# Fitting a minibinder to an S-adenosyl-L-methionine hydrolase-like protein

Our target was an S-adenosyl-L-methionine hydrolase-like protein from Eracentumvirus. The site was a largely helical surface, with acidic residues beside a stretch of hydrophobic ones.

Here is the target sequence: MIAQTIKKAKYTVIASASRSNLTEAANIDRHIDAGFTLSALGYDRHVDVKGFYRETQADFASVELSRAIPVHTLNEVQQLATMYCGAFEQDCILAINNQTGDVWLVNLEGELFAKLGKWTLHTKKDASWNAYTYDGAFYYTAE

And here is the starting minibinder, 74 residues long: MRQEEMKRILEEDKAELEELAEENRGNPRKARRIRRAARIAFYVILFLNGNRISDSVLDRIRRFFERFLRILRA

Computed backbone of the complex, before any changes:
């Protein structure tokens, strides 16, 4: 669970290797590949999570395989941004400052370019949410 | 070990893995594992193109691939 993983880390990265134009089987392969790539780079601790996103209340939510990755330095956040945004062609990753709760989007260049709000834990899903992360026990939003 | 040397080693490893996968095309499960290893080498090469990393991280990458190759060649 994300809450237990982040207790001793300064930052949590939330990132997916999925691309919306690929099949589910291809995205599963990318998720597995990303796990091995993390291991090769020395990021051995992580938790599988699911990301949920929709553009508007009227849209169906897309679901994607993601990871929560505890790290201790901003340099590690920036390295993970390079991995996911470069090698896995993602637009950005999420970075959570575990001490302040601030949630940032981070791009290929390693910039914290958009602040989304505060990382917020919920016990129940809210039908009004357009975006959230699910770790198997709790739901998380940036508010 | 210098980062450019590591990229050359990984490019050679990737080429060897691609050749090994072709040699094992009659064993689909093994060939799939070998092709995955080649993809991981490619992803690490792309990562190294975008980052300057320490010798200790480079040593981790080398140890990872040496272990991975040893398993796949057996």
């Amino acid at each position: 669970m994300i809450a237990q993983t982040i207790k001793k880390a300064k930052y949590t990265v939330i990132a997916s290797a999925s691309r919306s134009n690929l099949t589910e089987a291809a995205n599963i392969d990318r998720h597995i590949d990303a796990g091995f790539t993390l291991s090769a780079l020395g990021y051995d601790r992580h938790v599988d999570v699911k990301g949920f996103y929709r553009e508007t209340q009227a849209d169906f939510a897309s679901v994607e395989l993601s990871r929560a990755i505890p790290v201790h330095t901003l340099n590690e956040v920036q390295q993970l941004a390079t991995m996911y945004c470069g090698a896995f062609e993602q637009d950005c990753i999420l970075a959570i400052n575990n001490q302040t709760g601030d949630v940032w989007l981070v791009n290929l260049e390693g910039e914290l370019f958009a602040k989304l709000g505060k990382w917020t834990l919920h016990t129940k899903k809210d039908a009004s949410w357009n975006a959230y992360t699910y770790d198997g026990a709790f739901y998380y939003t940036a508010e | 070990m210098r980062q450019e040397e590591m990229k050359r080693i990984l490019e050679e490893d990737k080429a060897e893995l691609e050749e090994l996968a072709e040699e094992n095309r009659g064993n689909p499960r093994k060939a799939r594992r070998i092709r995955r290893a080649a993809r991981i080498a490619f992803y690490v090469i792309l990562f190294l193109n975008g980052n300057r990393i320490s010798d200790s991280v480079l040593d981790r990458i080398r140890r990872f691939f040496e272990r991975f190759l040893r398993i796949l060649r057996a």

Every structure and binding outcome that follows was computed, not measured.

In the starting model, the binder's second helix brought R32, R36 and R39 to the target's acidic pair, D29 and D33. Farther along, I40 lay against target F36, Y43 and L46 met target A87, and F47 sat among target L41, Q79, T82 and M83. From the third helix, R60, I61 and F64 covered the target between F36 and G42.

A script chose the swaps, making each design from the best one so far, which I'll call the current lead.

## The first helix and the middle of the interface

Swapping in K7I left the design a stronger predicted binder than the start. Position 7 lay in the first helix, where neither lysine nor isoleucine kept hold of the target, so the contacts offered no explanation. This design became the current lead.

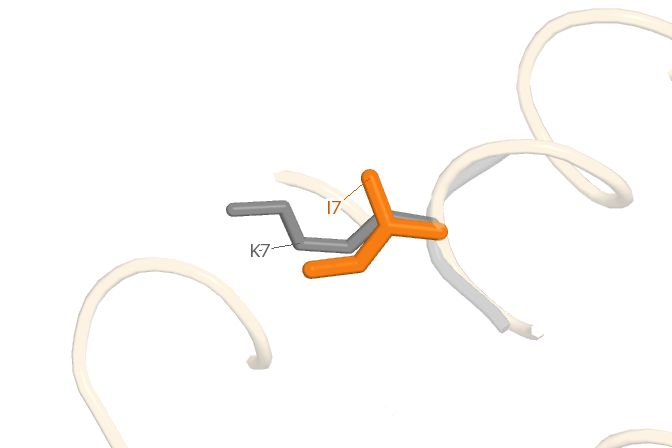
K7I, with no target residue near enough to draw; close-ups show old side chains in gray, new ones in orange and target residues in blue. Only one of the repeated predictions is pictured each time, with dashes for its possible hydrogen bonds; the discussion ignores those that don't recur across predictions.

R36W/I40M, compared with the current lead, produced far looser predicted binding. R36 had formed salt bridges with target D29 and D33 while resting against I32 and F36, and binder I40 had also touched F36. Afterward, the binder could not be placed reliably. Lost charge and crowding were both plausible causes, but I couldn't separate the swaps.

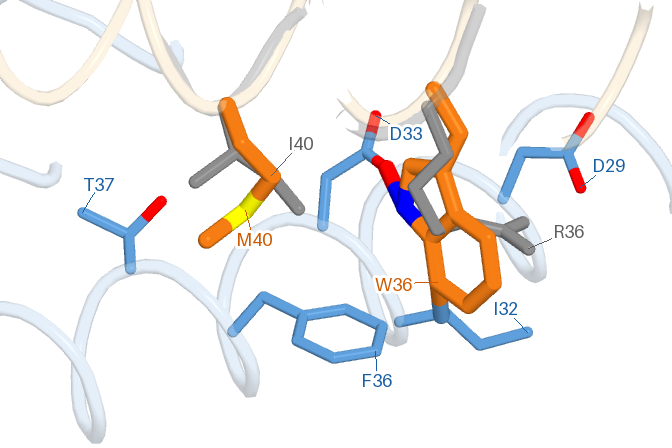
R36W/I40M beside target D29, I32, D33, F36 and T37.

Following R39Y/F64M, the target was predicted to be bound far worse than by the current lead. These swaps removed an arginine paired with target D33 and a third-helix ring lying on target S39 and A40. No trustworthy arrangement of the complex emerged, and either loss could have been responsible.

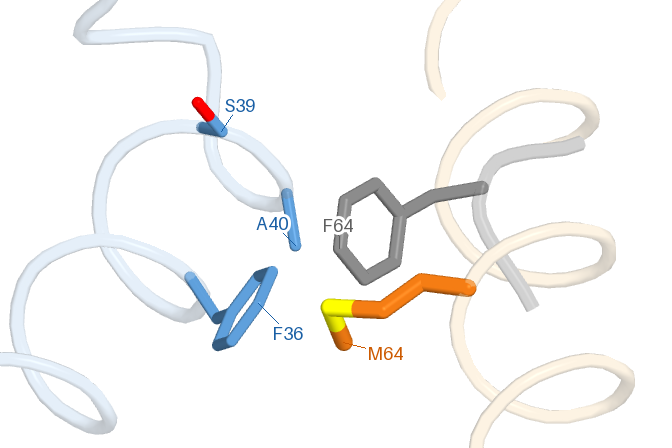
F64M beside target F36, S39 and A40.

Swapping in I40V made for a stronger predicted binder. Valine, one carbon smaller, still met target F36. Relative to the current lead, binder R39 gained packing against target D33, and binder F47 against target T82, so perhaps the smaller side chain let the second helix settle more snugly. I40V was carried forward with K7I.

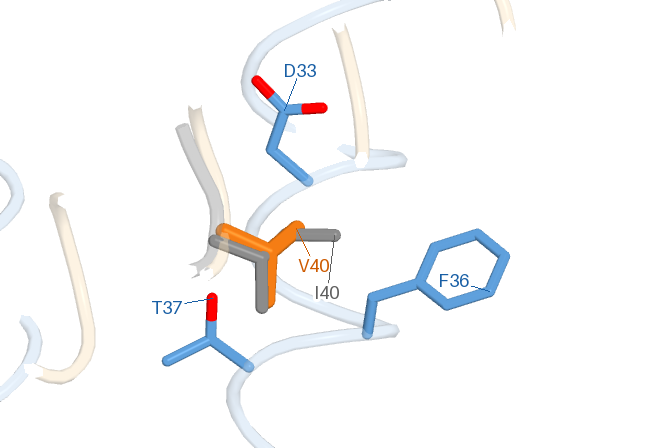
I40V beside target D33, F36 and T37.

## The periphery

V57I produced modelled binding about equivalent to the current lead's. This third-helix valine had only grazed target L41, and isoleucine grazed L41 and Q79. The extra carbon apparently buried too little surface to matter, and valine stayed.

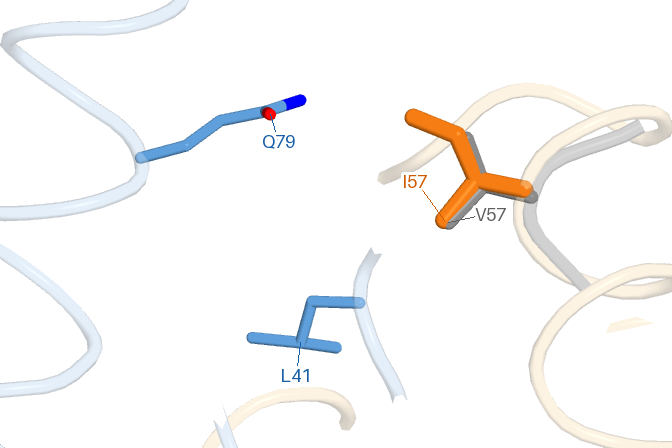
V57I beside target L41 and Q79.

Following R2T, the target was expected to be bound about as well as before. Neither residue, at the start of the first helix, made lasting contact with the target, and the swap was dropped.

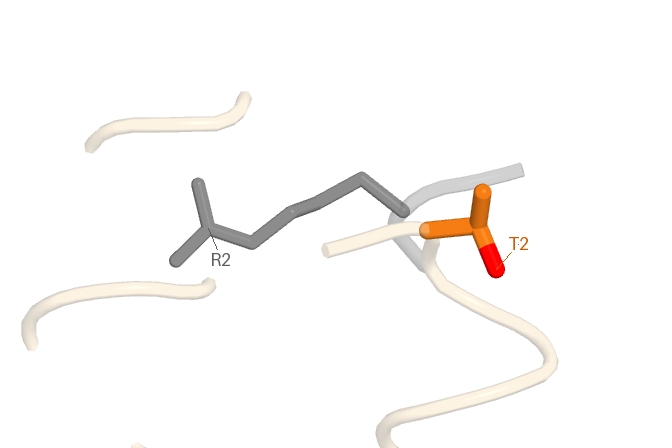
R2T, with no target residue near enough to draw.

## The acidic patch and the hydrophobic surface

Swapping in R39H left a weaker predicted binder than the current lead. Histidine still leaned on target D33, but the salt bridge was gone. Being shorter and mostly uncharged, it was probably a poorer partner for aspartate.

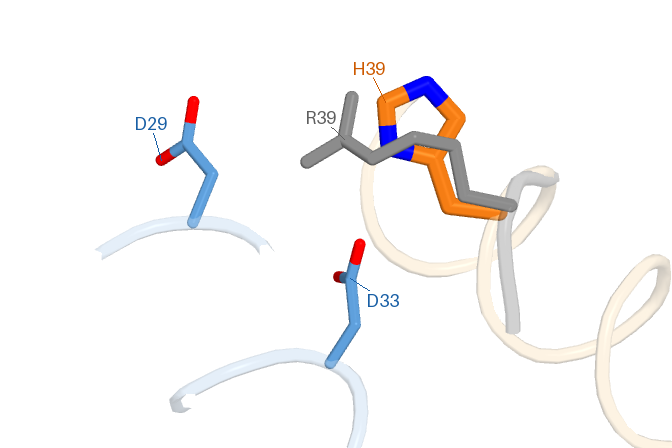
R39H beside target D29 and D33.

R39W/F47L produced far looser computed binding than the current lead. The pair took away the arginine bridging to target D33 and the ring nestled among target L41, Q79, T82 and M83. The binder's position became too uncertain to read new contacts, and leucine's share of the damage remained unknown.

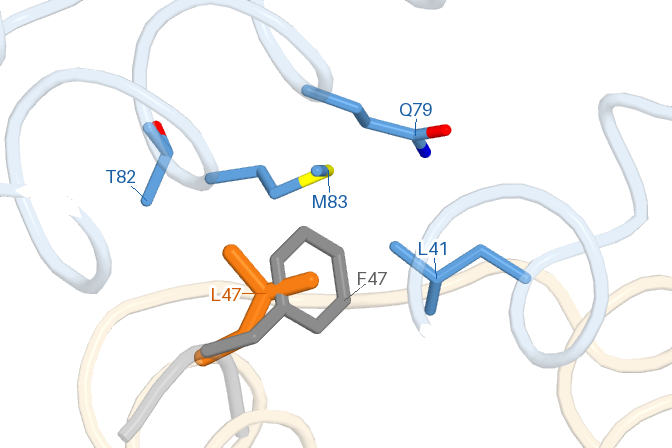
F47L beside target L41, Q79, T82 and M83.

Following G50A/F68R, the target was predicted to be bound about as well as by the current lead. At the end of the second helix, alanine merely brushed target T82, as glycine had. In the third helix, F68 had rested on target F36, which arginine hardly reached, and binder R39 also lost its packing against target D33. The ring at 68 seemed dispensable, unless the swaps offset each other. Neither was kept.

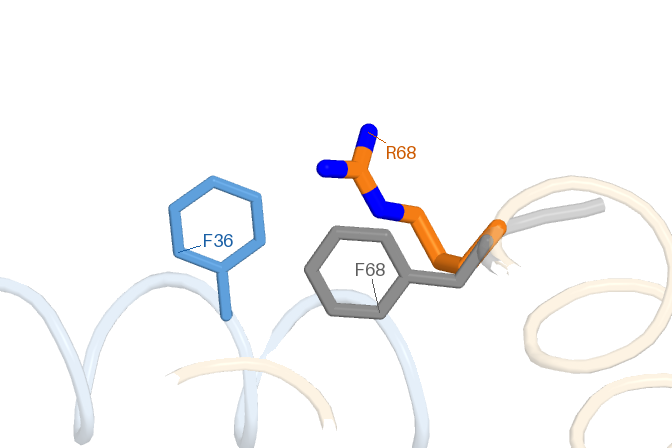
F68R beside target F36.

Swapping in R39K gave a weaker binder in the prediction. Notice that lysine kept both the packing and the salt bridge with target D33, so the contacts alone didn't explain the drop. Arginine's broad, flat guanidinium group may have offered better hydrogen-bonding geometry than lysine's compact charged tip.

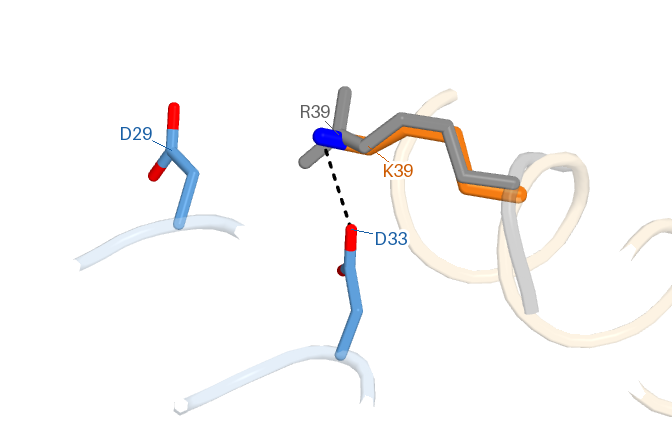
R39K beside target D29 and D33.

R39K/N51S produced looser predicted binding than the current lead. Here lysine bridged to both target D29 and D33. In the loop after the second helix, N51 had lain against target T82, which serine only skimmed. Lysine alone had already been unfavorable, so I couldn't assign a cost to serine, but the extra salt bridge did not rescue the design.

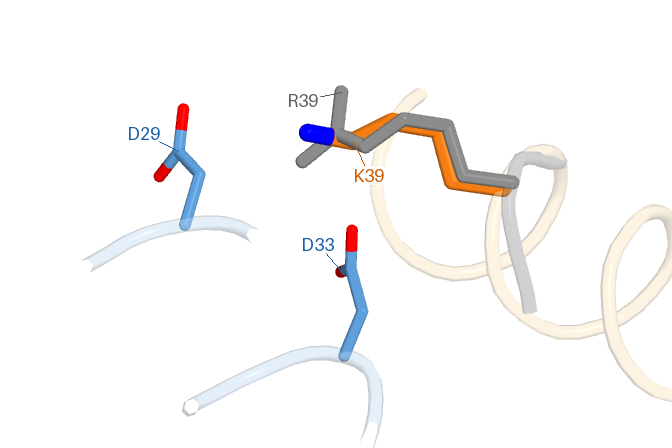
R39K, from the R39K/N51S design, beside target D29 and D33.

Following V40I/F47R, the target was bound far worse in the model than by the current lead. The binder sat differently: position 40 moved from target F36 to D33 and F88, while position 47 left target L41, Q79, T82 and M83 for G86 and E89. The earlier K7I design differed from this one only in having F47, which pointed to the arginine. Its charge was probably ill suited to that largely nonpolar niche.

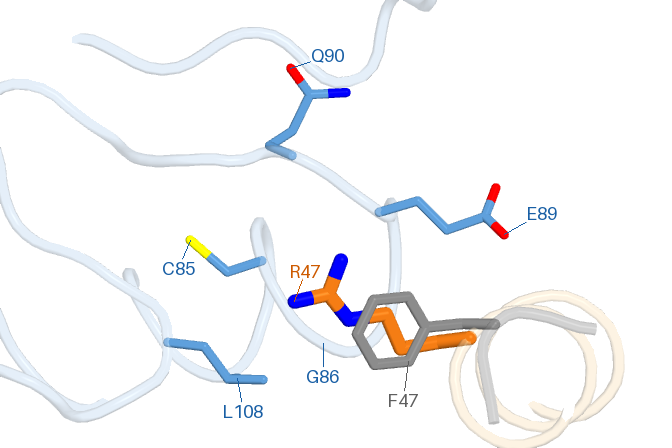
F47R, with the old binder laid onto the new pose, beside target C85, G86, E89, Q90 and L108.

With R39A swapped in, the binder was predicted to be weaker than the current lead. Alanine scarcely reached target D33 and could form no salt bridge. Taken with histidine and lysine, this suggested that the position needed arginine's shape as well as its charge.

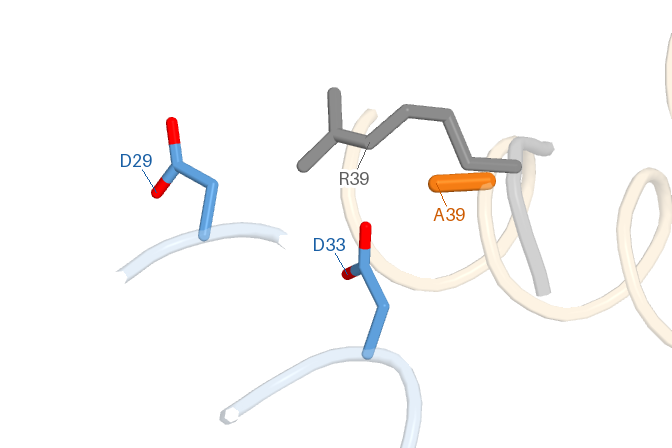
R39A beside target D29 and D33.

F47W produced looser modelled binding than the current lead. Tryptophan kept phenylalanine's contacts with target L41, Q79, T82 and M83 and added a hydrogen bond to the Q79 backbone, while binder V44 came to rest on target L41. You wouldn't have guessed the outcome from those contacts. The larger ring may have fitted only with some strain.

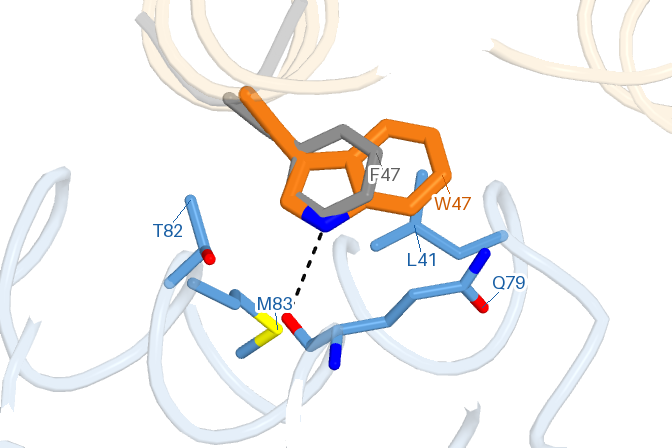
F47W beside target L41, Q79, T82 and M83.

## The end of the second helix

Following L46M/G50M, the target was predicted to be bound better than by the current lead. M46 lay on target A87, as leucine had. Where glycine had hardly met target T82, M50 stretched across both T82 and G86. A long, flexible, nonpolar side chain can cover the shallow surface over a glycine, which may have helped, though neither swap was tested alone. Both joined the current lead.

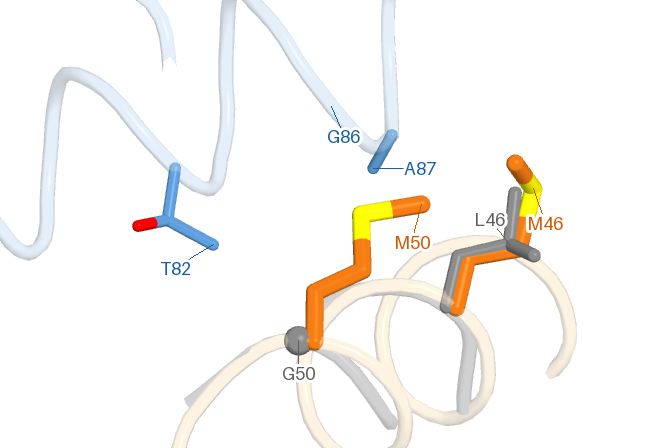
L46M/G50M beside target T82, G86 and A87.

Swapping in M46V left a roughly equally good predicted binder. Valine still covered target A87, although binder R39 lost its packing against target D33. Position 46 thus seemed tolerant of different hydrophobic shapes, hinting that the previous gain owed more to M50. The current lead kept M46.

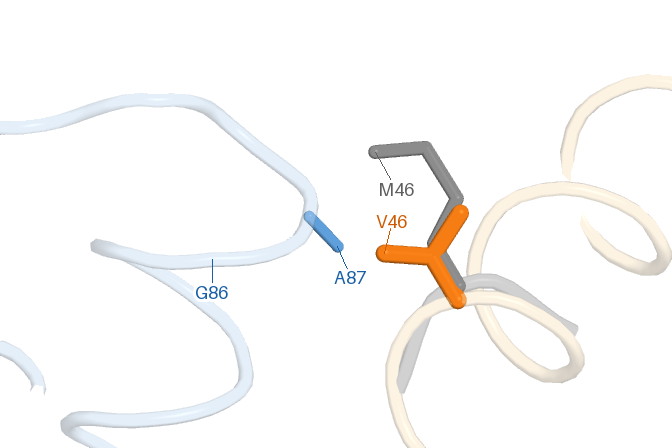
M46V beside target G86 and A87.

## The middle of the interface and its surroundings

V40I, compared with the current lead, produced looser predicted binding. Isoleucine still met target F36, but binder F68 lost its hold on that ring, and binder R39 no longer packed against target D33. Similar losses had been tolerated before, so they were unlikely to be the whole story. Still, comparisons in both directions favored valine, consistent with limited room here.

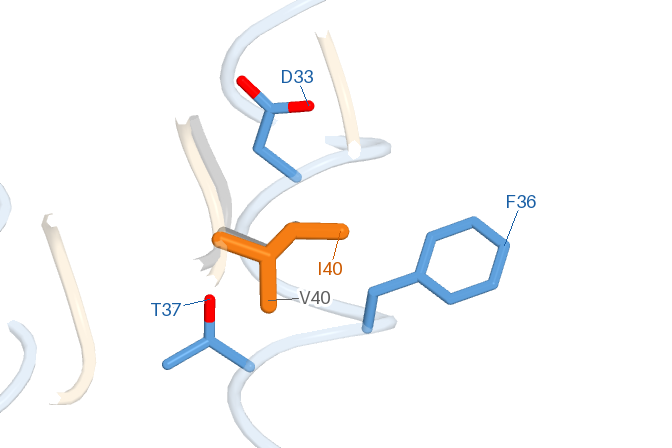
V40I beside target D33, F36 and T37.

Following V57I, now with both new methionines present, the target was expected to be bound about as well as by the current lead. Again a glancing contact with target L41 merely extended to Q79, and valine stayed.

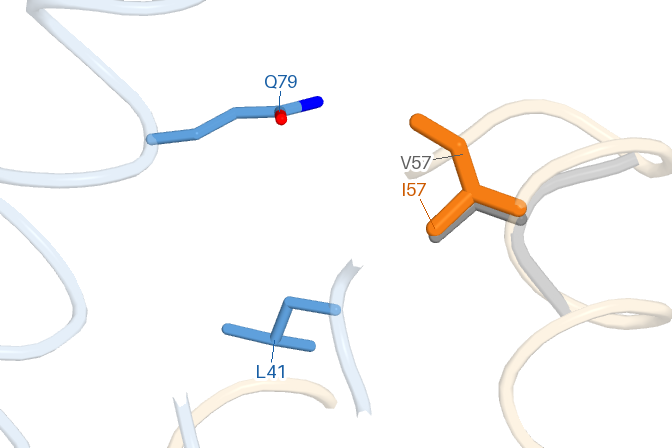
V57I near target L41 and Q79.

Swapping in I9L left predicted binding about as good as the current lead's. Neither of these similar side chains engaged the target steadily from the first helix, and the swap was not kept.

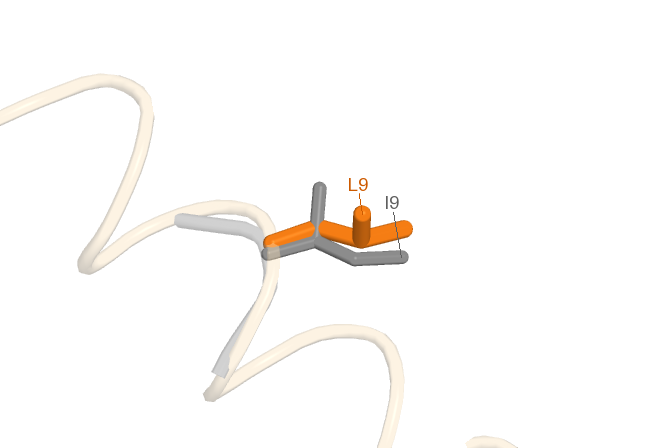
I9L, with no target residue near enough to draw.

## The whole interface

The best design overall carried K7I/I40V/L46M/G50M. It was predicted to bind far better than the start, and its interface was modelled with confidence.

Here is its sequence: MRQEEMIRILEEDKAELEELAEENRGNPRKARRIRRAARVAFYVIMFLNMNRISDSVLDRIRRFFERFLRILRA

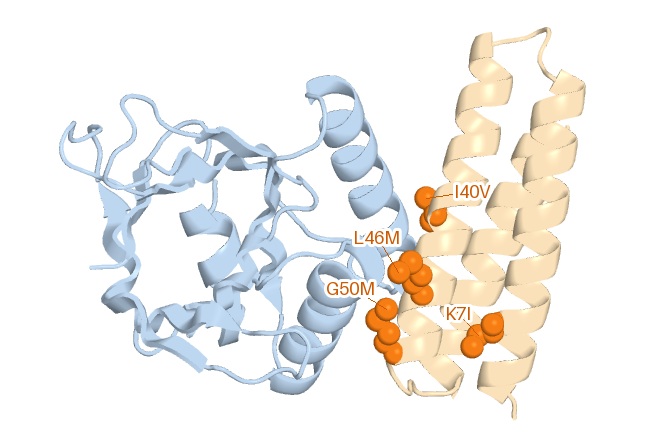
The final complex, with the target pale blue, the binder pale orange and the side chains changed by K7I/I40V/L46M/G50M as orange spheres.

So what did this target want from a binder? At the acidic patch, the predictions favored arginines: R39 paired with target D33, and R36, never changed alone, bridging target D29 and D33. On the hydrophobic surface, they favored a small valine at 40 against target F36 and phenylalanine at 47 beside target L41 and M83. They also favored a nonpolar residue at 46 over target A87, together with methionine at 50 across target T82 and G86. Isoleucine at 7 helped for reasons the contacts didn't reveal.

Binder Y43, on target D33, A87 and F88, and the third helix's I61 and F64 supplied further packing, while binder R60 paired with target D44, though none was tested alone.

The predictions argued against replacing binder R39, even with lysine, against extra bulk at 40, and against a charge or a larger ring at 47. At these positions, they favored a side chain of fitting size and shape over one that simply kept or added contacts.